# Nanobody contacts with a Corynebacterium envelope stress response protein

A surface that mixes charged and nonpolar side chains poses a chemical problem: a binder must cover the oily parts without leaving buried charges short of partners. The site considered here, on an Asp23/Gls24 family envelope stress response protein from Corynebacterium, spreads such a mixture over helix, strand and loop. The binder is a 126-residue nanobody.

Target sequence: MSTPRPSGLPNLPSYESAQALAEKILGIDGVAELRGGRFGEVALLYPRHKVIGLRLDDAQGHQTLEVNVAAYYGYSLTDLAQSIVAAVTDSGLCDAASIDVVVSDVVKLTQL

Starting nanobody: QVQLQESGGGLVQPGGSLRLSCAASGFAFSDHAMYWVRQAPEKGLEWVSTIFSITGNTYYKDSVKGRFTVSRDNAKNTLYLQMNSLKPEDAAQYYCAKADGNYYFRGLDPGYFAYRGQGTQVTVSS

The predicted pose of the binder on its target:
């Protein structure tokens, strides 16, 4: 039973596409979670849903997709960012030049 | 309203197997990642396993990898946990869980698990 998907924002992906991308990003070794920013401002918004950790930013006439993550300690952040960019470009949502990867936290894996 | 109902627990000997089920209703089950968590007496909630809705990717706590398998049937709104080679430390009340909203994480922080059922008890004894 699907929910209505918004069509009012330019370049907003479908809710299903945004979900698939979020899940794909979390499959990347070293990504712990998607983060919504200090105030929950990093999200794609739909009428009855949101996808935390992805945001369309339209600064100075250039749209970018922000991907905000917490990374596990011990991973190369440069390699991680490149893997995230590849995942987004493979999804077809935007070009690599339009992707802004933010690693907003580094966390340890809890063993218990 | 979100409803989650676990079943399939019971008493089993070490090395035995159980299959847990979780019937879900009141939300679009196929749109949500689902989680198994557990709680032993006098202990906090512990994440066990995650299965994503679109990719189907699965994740497990290190101590259960290779022994437990999470799966889902979106047509039946049902989540499963196959538990093999059970150990005494696996004894706990098991819950299926759903996060509030669309947070995406591997399931390491139990603070994200806003919705759980009443649970089903797994007891492992000789």
């Amino acid at each position: 039973m699907s929910t209505p998907r918004p069509s009012g924002l330019p370049n907003l992906p479908s809710y299903e596409s945004a979900q698939a991308l979020a899940e794909k990003i979390l499959g990347i070794d070293g990504v712990a979670e998607l983060r919504g920013g200090r105030f929950g401002e990093v999200a794609l918004l739909y009428p009855r849903h949101k996808v935390i950790g992805l945001r369309l930013d339209d600064a100075q006439g250039h749209q970018t997709l922000e991907v905000n993550v917490a990374a596990y300690y011990g991973y190369s952040l440069t390699d991680l960012a490149q893997s995230i960019v590849a995942a987004v470009t493979d999804s077809g949502l935007c070009d690599a030049a339009s992707i802004d990867v933010v690693v907003s936290d580094v966390v340890k894996l809890t063993q218990l | 309203q979100v409803q989650l109902q676990e079943s399939g627990g019971g008493l089993v000997q070490p090395g035995g197997s159980l299959r847990l089920s979780c019937a879900a209703s009141g939300f679009a089950f196929s749109d949500h990642a689902m989680y198994w968590v557990r709680q032993a007496p006098e202990k906090g909630l512990e994440w066990v396993s995650t299965i994503f809705s679109i990719t189907g990717n699965t994740y497990y706590k290190d101590s259960v990898k290779g022994r437990f398998t999470v799966s889902r049937d979106n047509a039946k709104n049902t989540l499963y946990l196959q538990m093999n080679s059970l150990k005494p430390e696996d004894a706990a009340q098991y819950y299926c869980a759903k996060a509030d909203g669309n947070y995406y994480f591997r399931g390491l922080d139990p603070g994200y698990f806003a919705y759980r059922g009443q649970g089903t008890q797994v007891t492992v004894s000789s």

Every structure here is predicted, and every binding outcome is inferred from those models without measurement. Numbering is sequential along each chain and follows no antibody scheme. In each trial a script edits the running best, initially the starting nanobody, which the calculation cannot place on the target with confidence. Edits always refer to the binder.

## Binder positions in CDR2 and CDR3

Trial 1 makes p.Phe52Arg in CDR2, and predicted affinity is lower. A flexible cation replaces an aromatic ring, but neither design has a reliable pose, so contacts cannot explain the difference.

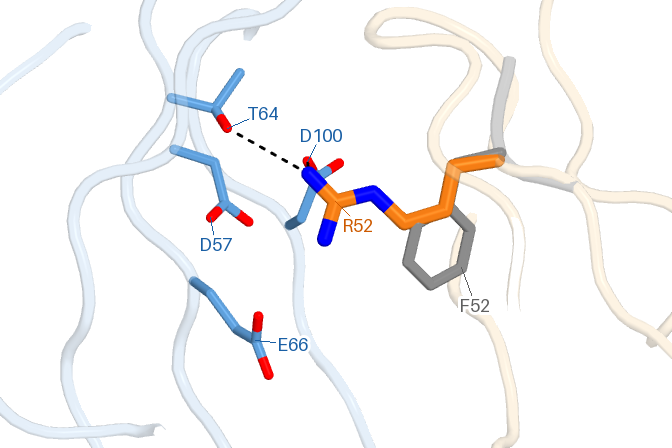
The p.Phe52Arg edit, old binder overlaid on the new pose, with the old side chain gray, the new one orange and target Asp57, Thr64, Glu66 and Asp100 blue. Dashes in these pictures mark polar contacts in a single prediction; the text goes by what most predictions agree on, which may be fewer bonds.

Trial 2 introduces p.Thr55Asn, also in CDR2, and is disfavored by the calculation. A branched, hydroxyl-bearing side chain becomes an amide. Placement is uncertain before and after, leaving the cause open.

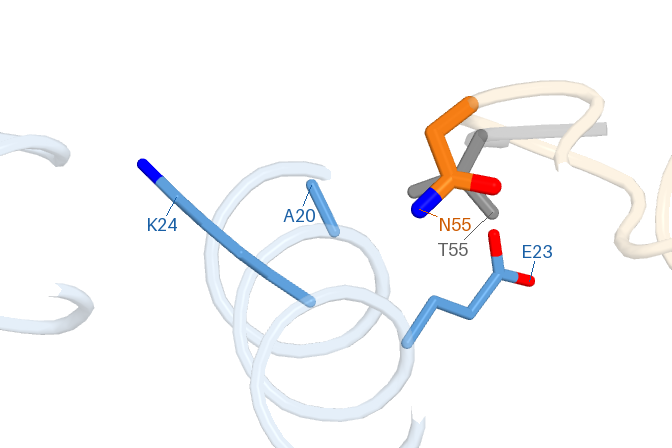
The p.Thr55Asn edit with target Ala20, Glu23 and Lys24.

Trial 3 combines p.Thr55Asn with p.Leu108Phe in CDR3, and predicted affinity falls below that of the start. Adding a larger hydrophobic group neither rescues the edit at position 55 nor yields a dependable pose. The starting design remains the running best.

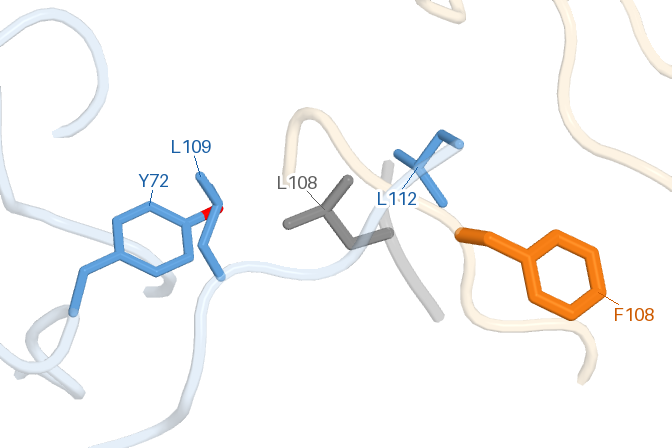
The p.Leu108Phe edit with target Tyr72, Leu109 and Leu112.

Trial 4 makes p.Leu108Asn, and predicted affinity is higher. The binder now has a defined pose, in which Asn108 rests against target Tyr72, hydrogen-bonds to it and forms a backbone hydrogen bond with target Thr110. An amide can donate and accept hydrogen bonds where a leucine side chain cannot, which plausibly helps locate the loop. The edit is carried forward.

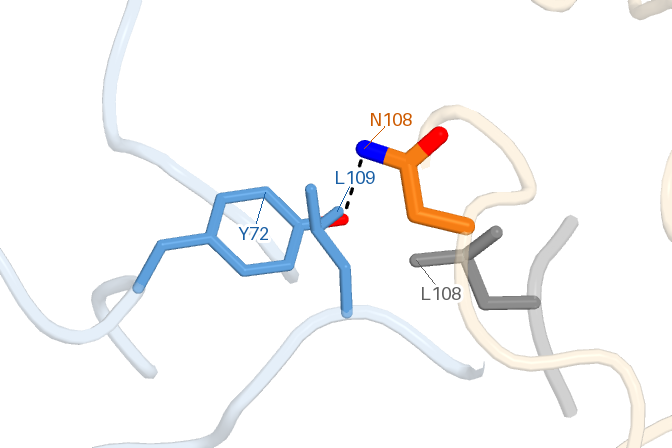
The p.Leu108Asn edit with target Tyr72 and Leu109.

## The target helix and the surface around Ile52

Trial 5 pairs p.Ile54Phe with p.Arg106Gln and is strongly disfavored. In the running best, binder Ile54 lies against target Gln19, Ala20 and Glu23, with a backbone hydrogen bond to Glu23, while binder Arg106 grazes target Leu26, Gly27 and Asp29. The variant has no reliable pose. A ring may crowd the helix, or the lost charge may matter; the two effects cannot be separated.

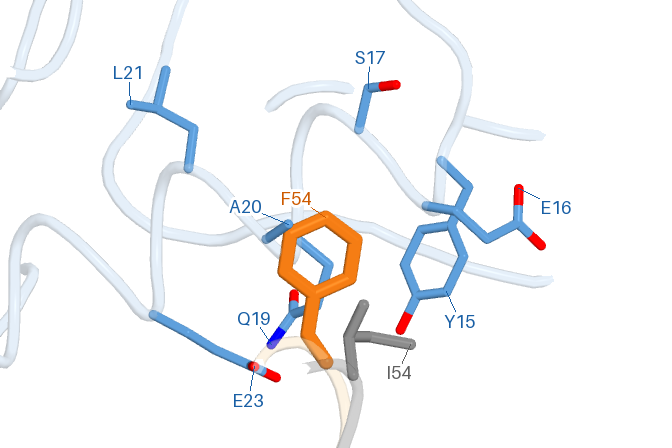
The p.Ile54Phe edit overlaid on the earlier pose, with target Gln19, Ala20 and Glu23.

Trial 6 tests p.Asn102Asp in CDR3, and predicted affinity is essentially unchanged. Binder Asn102 hydrogen-bonds to target Lys50 and contacts Ile52; aspartate touches both without that bond. Elsewhere, binder Tyr104 gains contact with target Ala22 and binder Arg106 gains a main-chain hydrogen bond with target Ala32, while binder Asp31 loses its bond to target His49. These changes may offset one another. Asn102 is retained.

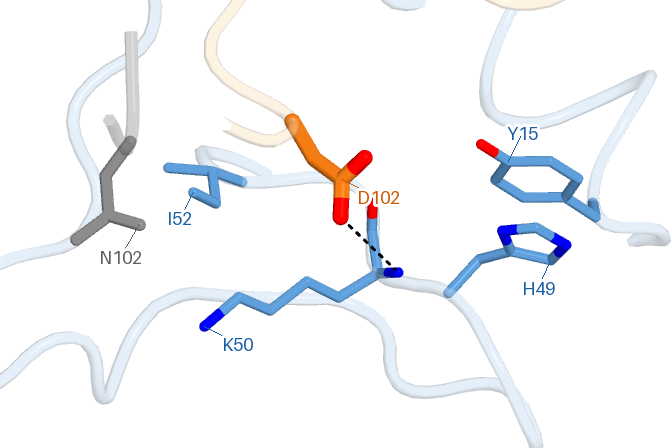
The p.Asn102Asp edit, old binder overlaid on the new pose, with target His49, Lys50 and Ile52.

Trial 7 applies p.Asn102Asp together with p.Arg106Asp, giving much lower predicted affinity. The binder can no longer be placed with confidence. Because the first edit is neutral alone, the result points to position 106, at least in this combination. Reversing its charge puts a carboxylate near target Asp29, where repulsion is a reasonable explanation.

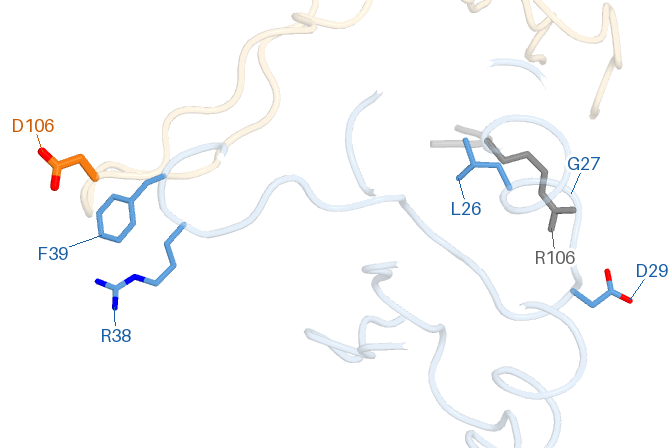
The p.Arg106Asp edit overlaid on the earlier pose, with target Leu26, Gly27 and Asp29.

Trial 8 makes p.Phe52Ala and p.Tyr104Ser, and the calculation strongly disfavors the pair. Binder Phe52 covers target Glu23 and Leu26. Binder Tyr104 contacts target Leu26, Val51 and Ile52, pairs its backbone with that of Leu34 and hydrogen-bonds to the Lys50 backbone. Removing both rings sacrifices much packing surface, which may explain why the pose becomes uncertain, though neither edit can be singled out.

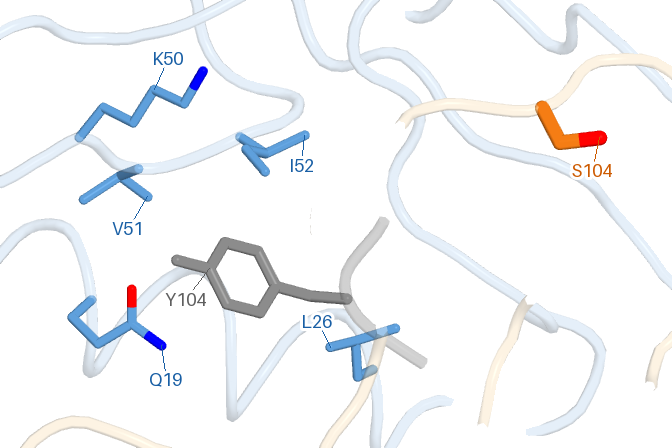
The p.Tyr104Ser edit overlaid on the earlier pose, with target Leu26, Lys50, Val51 and Ile52.

In trial 9, p.Tyr103Phe and p.Asp109Glu together lower predicted affinity sharply. Beforehand, binder Tyr103 leans on target Arg35, and binder Asp109 sits near the similarly charged target Glu33. Afterward no dependable pose remains. The missing hydroxyl could matter, or the longer acid could bring the negative charges closer. Even conservative edits can be costly.

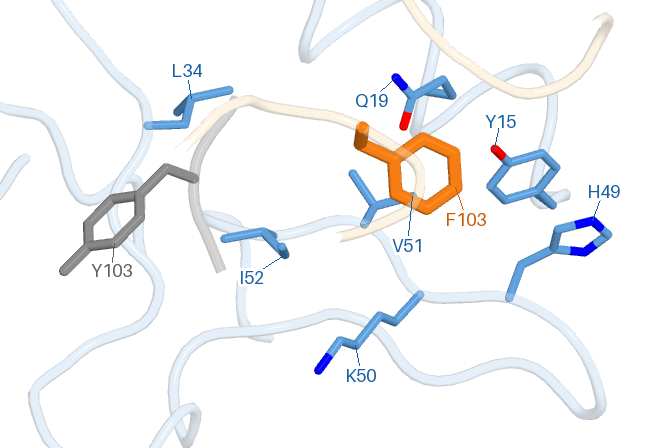
The p.Tyr103Phe edit overlaid on the earlier pose, with target Leu34, His49, Lys50 and Ile52.

Trial 10 introduces p.Phe52His alone, and predicted affinity is far lower. The phenyl ring's contacts with target Glu23 and Leu26 give way to an uncertain placement. Histidine keeps a ring but is smaller and more polar, suggesting that the leucine and the aliphatic part of the glutamate suit a nonpolar partner. The earlier arginine and alanine variants are consistent with this.

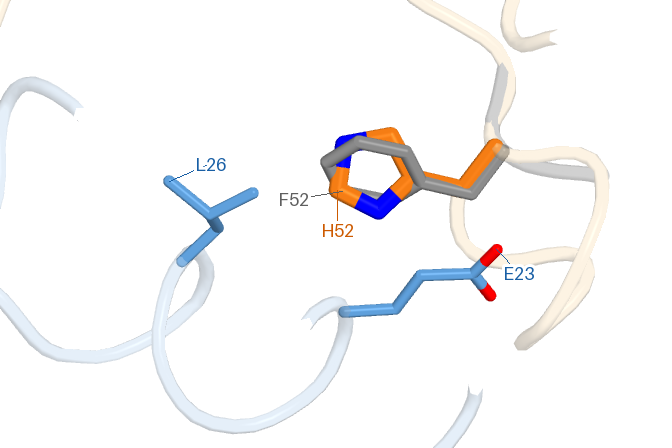
The p.Phe52His edit overlaid on the earlier pose, with target Glu23 and Leu26.

Trial 11, p.Asn102His, is heavily disfavored by the calculation. Asparagine's hydrogen bond to target Lys50 and its contact with Ile52 have no trustworthy counterpart in the variant. Since aspartate is tolerated without that bond, the bulk of the imidazole ring is a likelier cause than loss of the bond.

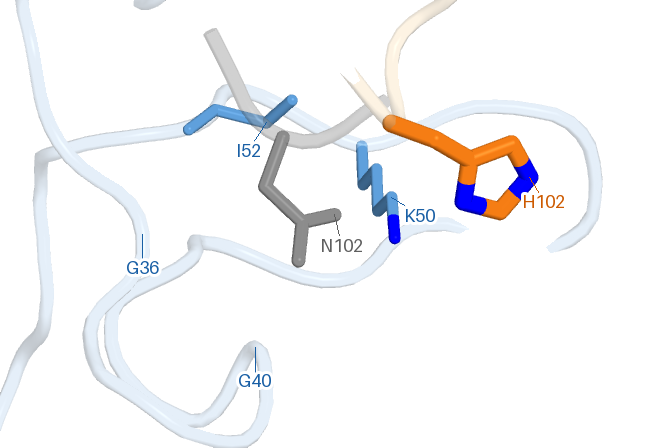
The p.Asn102His edit overlaid on the earlier pose, with target Gly36, Gly40, Lys50 and Ile52.

Trial 12 makes p.Asn102Gln, and predicted affinity drops steeply. Glutamine keeps the amide and adds only a methylene, yet the defined pose beside target Lys50 and Ile52 disappears. Position 102 appears to need the short shape shared by asparagine and aspartate. The running best still carries only p.Leu108Asn.

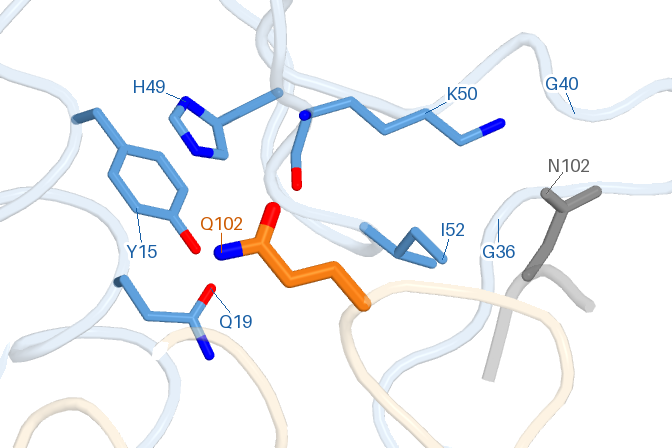
The p.Asn102Gln edit overlaid on the earlier pose, with target Gly36, Lys50 and Ile52.

## Around target Glu23 and Leu26

Trial 13 introduces p.Tyr104Ile and is favored by the calculation. Tyrosine contacts target Leu26, Val51 and Ile52 and bonds to the backbones of Leu34 and Lys50; isoleucine settles against Ala22, Glu23 and Leu26 on the target helix. The hydrogen bond from binder Asp31 to target His49 is also lost. A compact hydrophobic group may fit the helix well enough to outweigh these losses. The edit joins the running best.

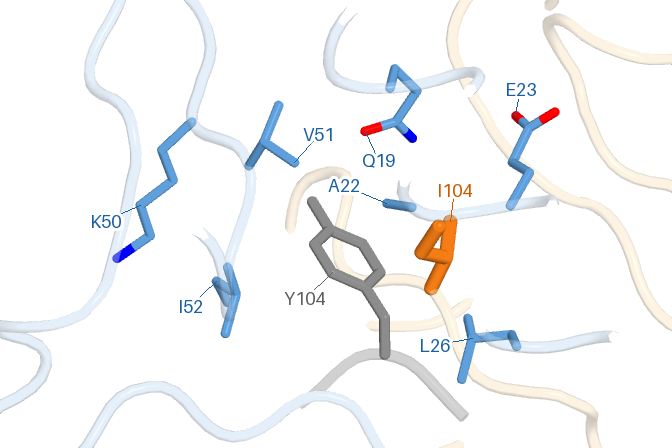
The p.Tyr104Ile edit with target Ala22, Glu23, Leu26, Val51 and Ile52.

Trial 14 combines p.Ser53Gln with p.Phe105Tyr, and predicted affinity is higher. Binder Ser53 makes backbone and side-chain hydrogen bonds to target Glu23, whereas Gln53 only brushes Tyr15, Gln19 and Glu23. At binder position 105, a marginal contact with target Leu26 becomes firmer packing. The pose shifts, and binder Ile104 leaves target Ala22 and Glu23. This trial alone cannot divide the credit, and both edits are carried forward.

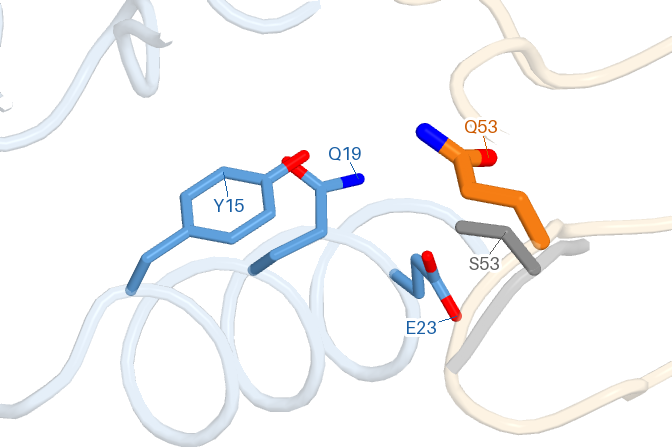
The p.Ser53Gln edit with target Tyr15, Gln19 and Glu23.

Trial 15 makes the reversion p.Gln53Ser while keeping Tyr105, and the calculation disfavors it. The pose shifts and serine recovers its hydrogen bonds to target Glu23. Binder Ile104 regains target Ala22 and Glu23, and binder Asn102 meets target Lys50. Gln53 therefore contributes in this background, although its sparse contacts do not explain why. It may act through the overall seating of the binder, and it stays.

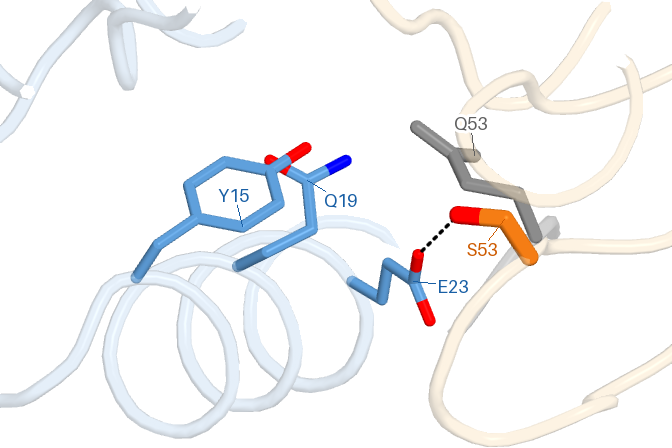
The p.Gln53Ser edit with target Tyr15, Gln19 and Glu23.

## CDR3, the target strands and the C-terminal tail

Trial 16 tests p.Asn102Ile, with much lower predicted affinity as the result. Binder Asn102 has no persistent target contact at this stage, yet its replacement leaves the pose uncertain. Direct contacts offer no explanation. A short polar residue may support a CDR3 conformation that a branched hydrophobic one disturbs.

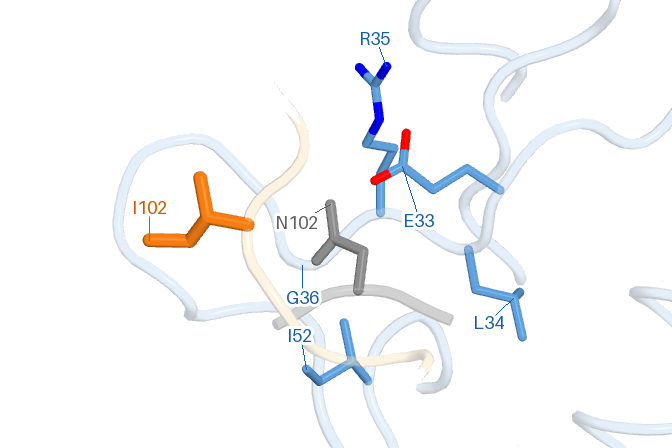
The p.Asn102Ile edit overlaid on the earlier pose, with target Glu33, Leu34, Arg35 and Ile52.

Trial 17 makes p.Gly107Phe and is strongly disfavored. Binder Gly107 lightly touches target Tyr72 and Thr110, while the variant cannot be placed reliably. There may be no room for a ring, or the loop may need backbone angles that glycine adopts most easily.

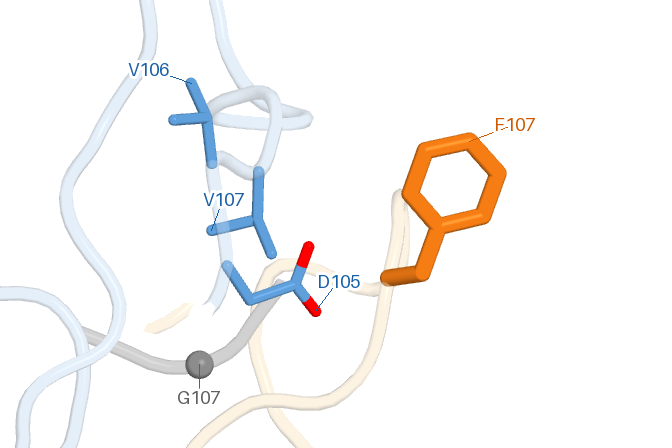
The p.Gly107Phe edit overlaid on the earlier pose, with target Asp105, Val106 and Val107.

Trial 18 introduces p.Arg106Gly, and predicted affinity is far lower. In the running best, binder Arg106 now lies against target Tyr72 and Leu109, with a backbone hydrogen bond to Tyr72. The variant adopts a different pose, in which glycine merely skims target Glu33. Lost side-chain packing, lost charge and added flexibility could each contribute.

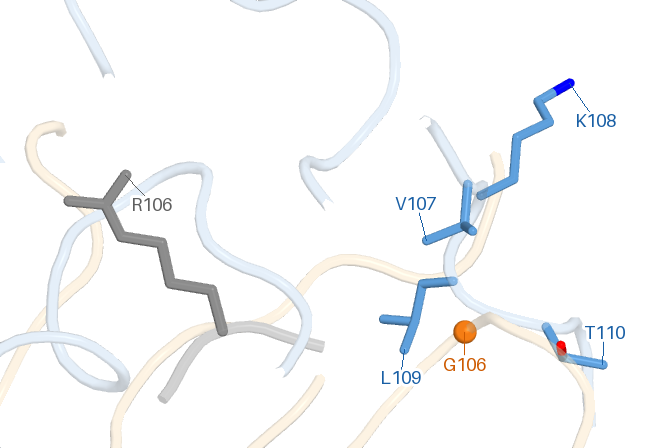
The p.Arg106Gly edit, old binder overlaid on the new pose, with target Val107, Lys108, Leu109 and Thr110.

## The interface as a whole

The overall best design comes from trial 14 and carries p.Ser53Gln, p.Tyr104Ile, p.Phe105Tyr and p.Leu108Asn. Its predicted affinity is far higher than that of the start, and its modelled interface is moderately confident.

Final nanobody: QVQLQESGGGLVQPGGSLRLSCAASGFAFSDHAMYWVRQAPEKGLEWVSTIFQITGNTYYKDSVKGRFTVSRDNAKNTLYLQMNSLKPEDAAQYYCAKADGNYIYRGNDPGYFAYRGQGTQVTVSS

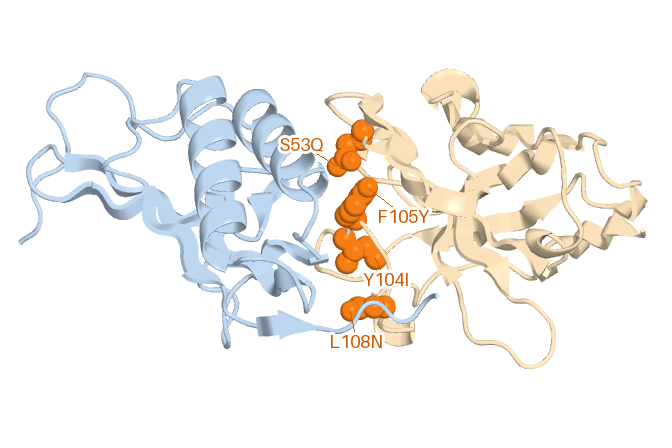
The whole final complex, with the target pale blue, the binder pale orange and side chains that differ from the start as orange spheres.

The predictions favor a binder that covers the target helix mainly with CDR2. Binder Phe52 supplies a nonpolar ring over target Glu23 and Leu26, while binder Ile54 and Thr55 lie along the helix and hydrogen-bond to Glu23. Binder Tyr59 meets target Gly27, and binder Tyr105 adds packing on Leu26. Alongside Tyr105, glutamine is favored over serine at position 53.

In the final model, CDR3 spans the target strands and tail. Binder Tyr103 pairs its backbone with target Leu34, and binder Ile104 and Tyr112 contact target Glu33, the tyrosine also by a hydrogen bond. From CDR1, Asp31 again bonds to target His49. The calculation favors a short polar residue at binder position 102, isoleucine over tyrosine at 104, arginine at 106 against target Tyr72 and Leu109, glycine at 107, and a small amide at 108 beside target Thr110.

The predictions argue against polar or charged replacements at binder position 52, asparagine at 55, longer or hydrophobic side chains at 102, an acid or glycine at 106, and a bulky ring at 107. They favor side chains that fit this surface, even at the cost of some hydrogen bonds.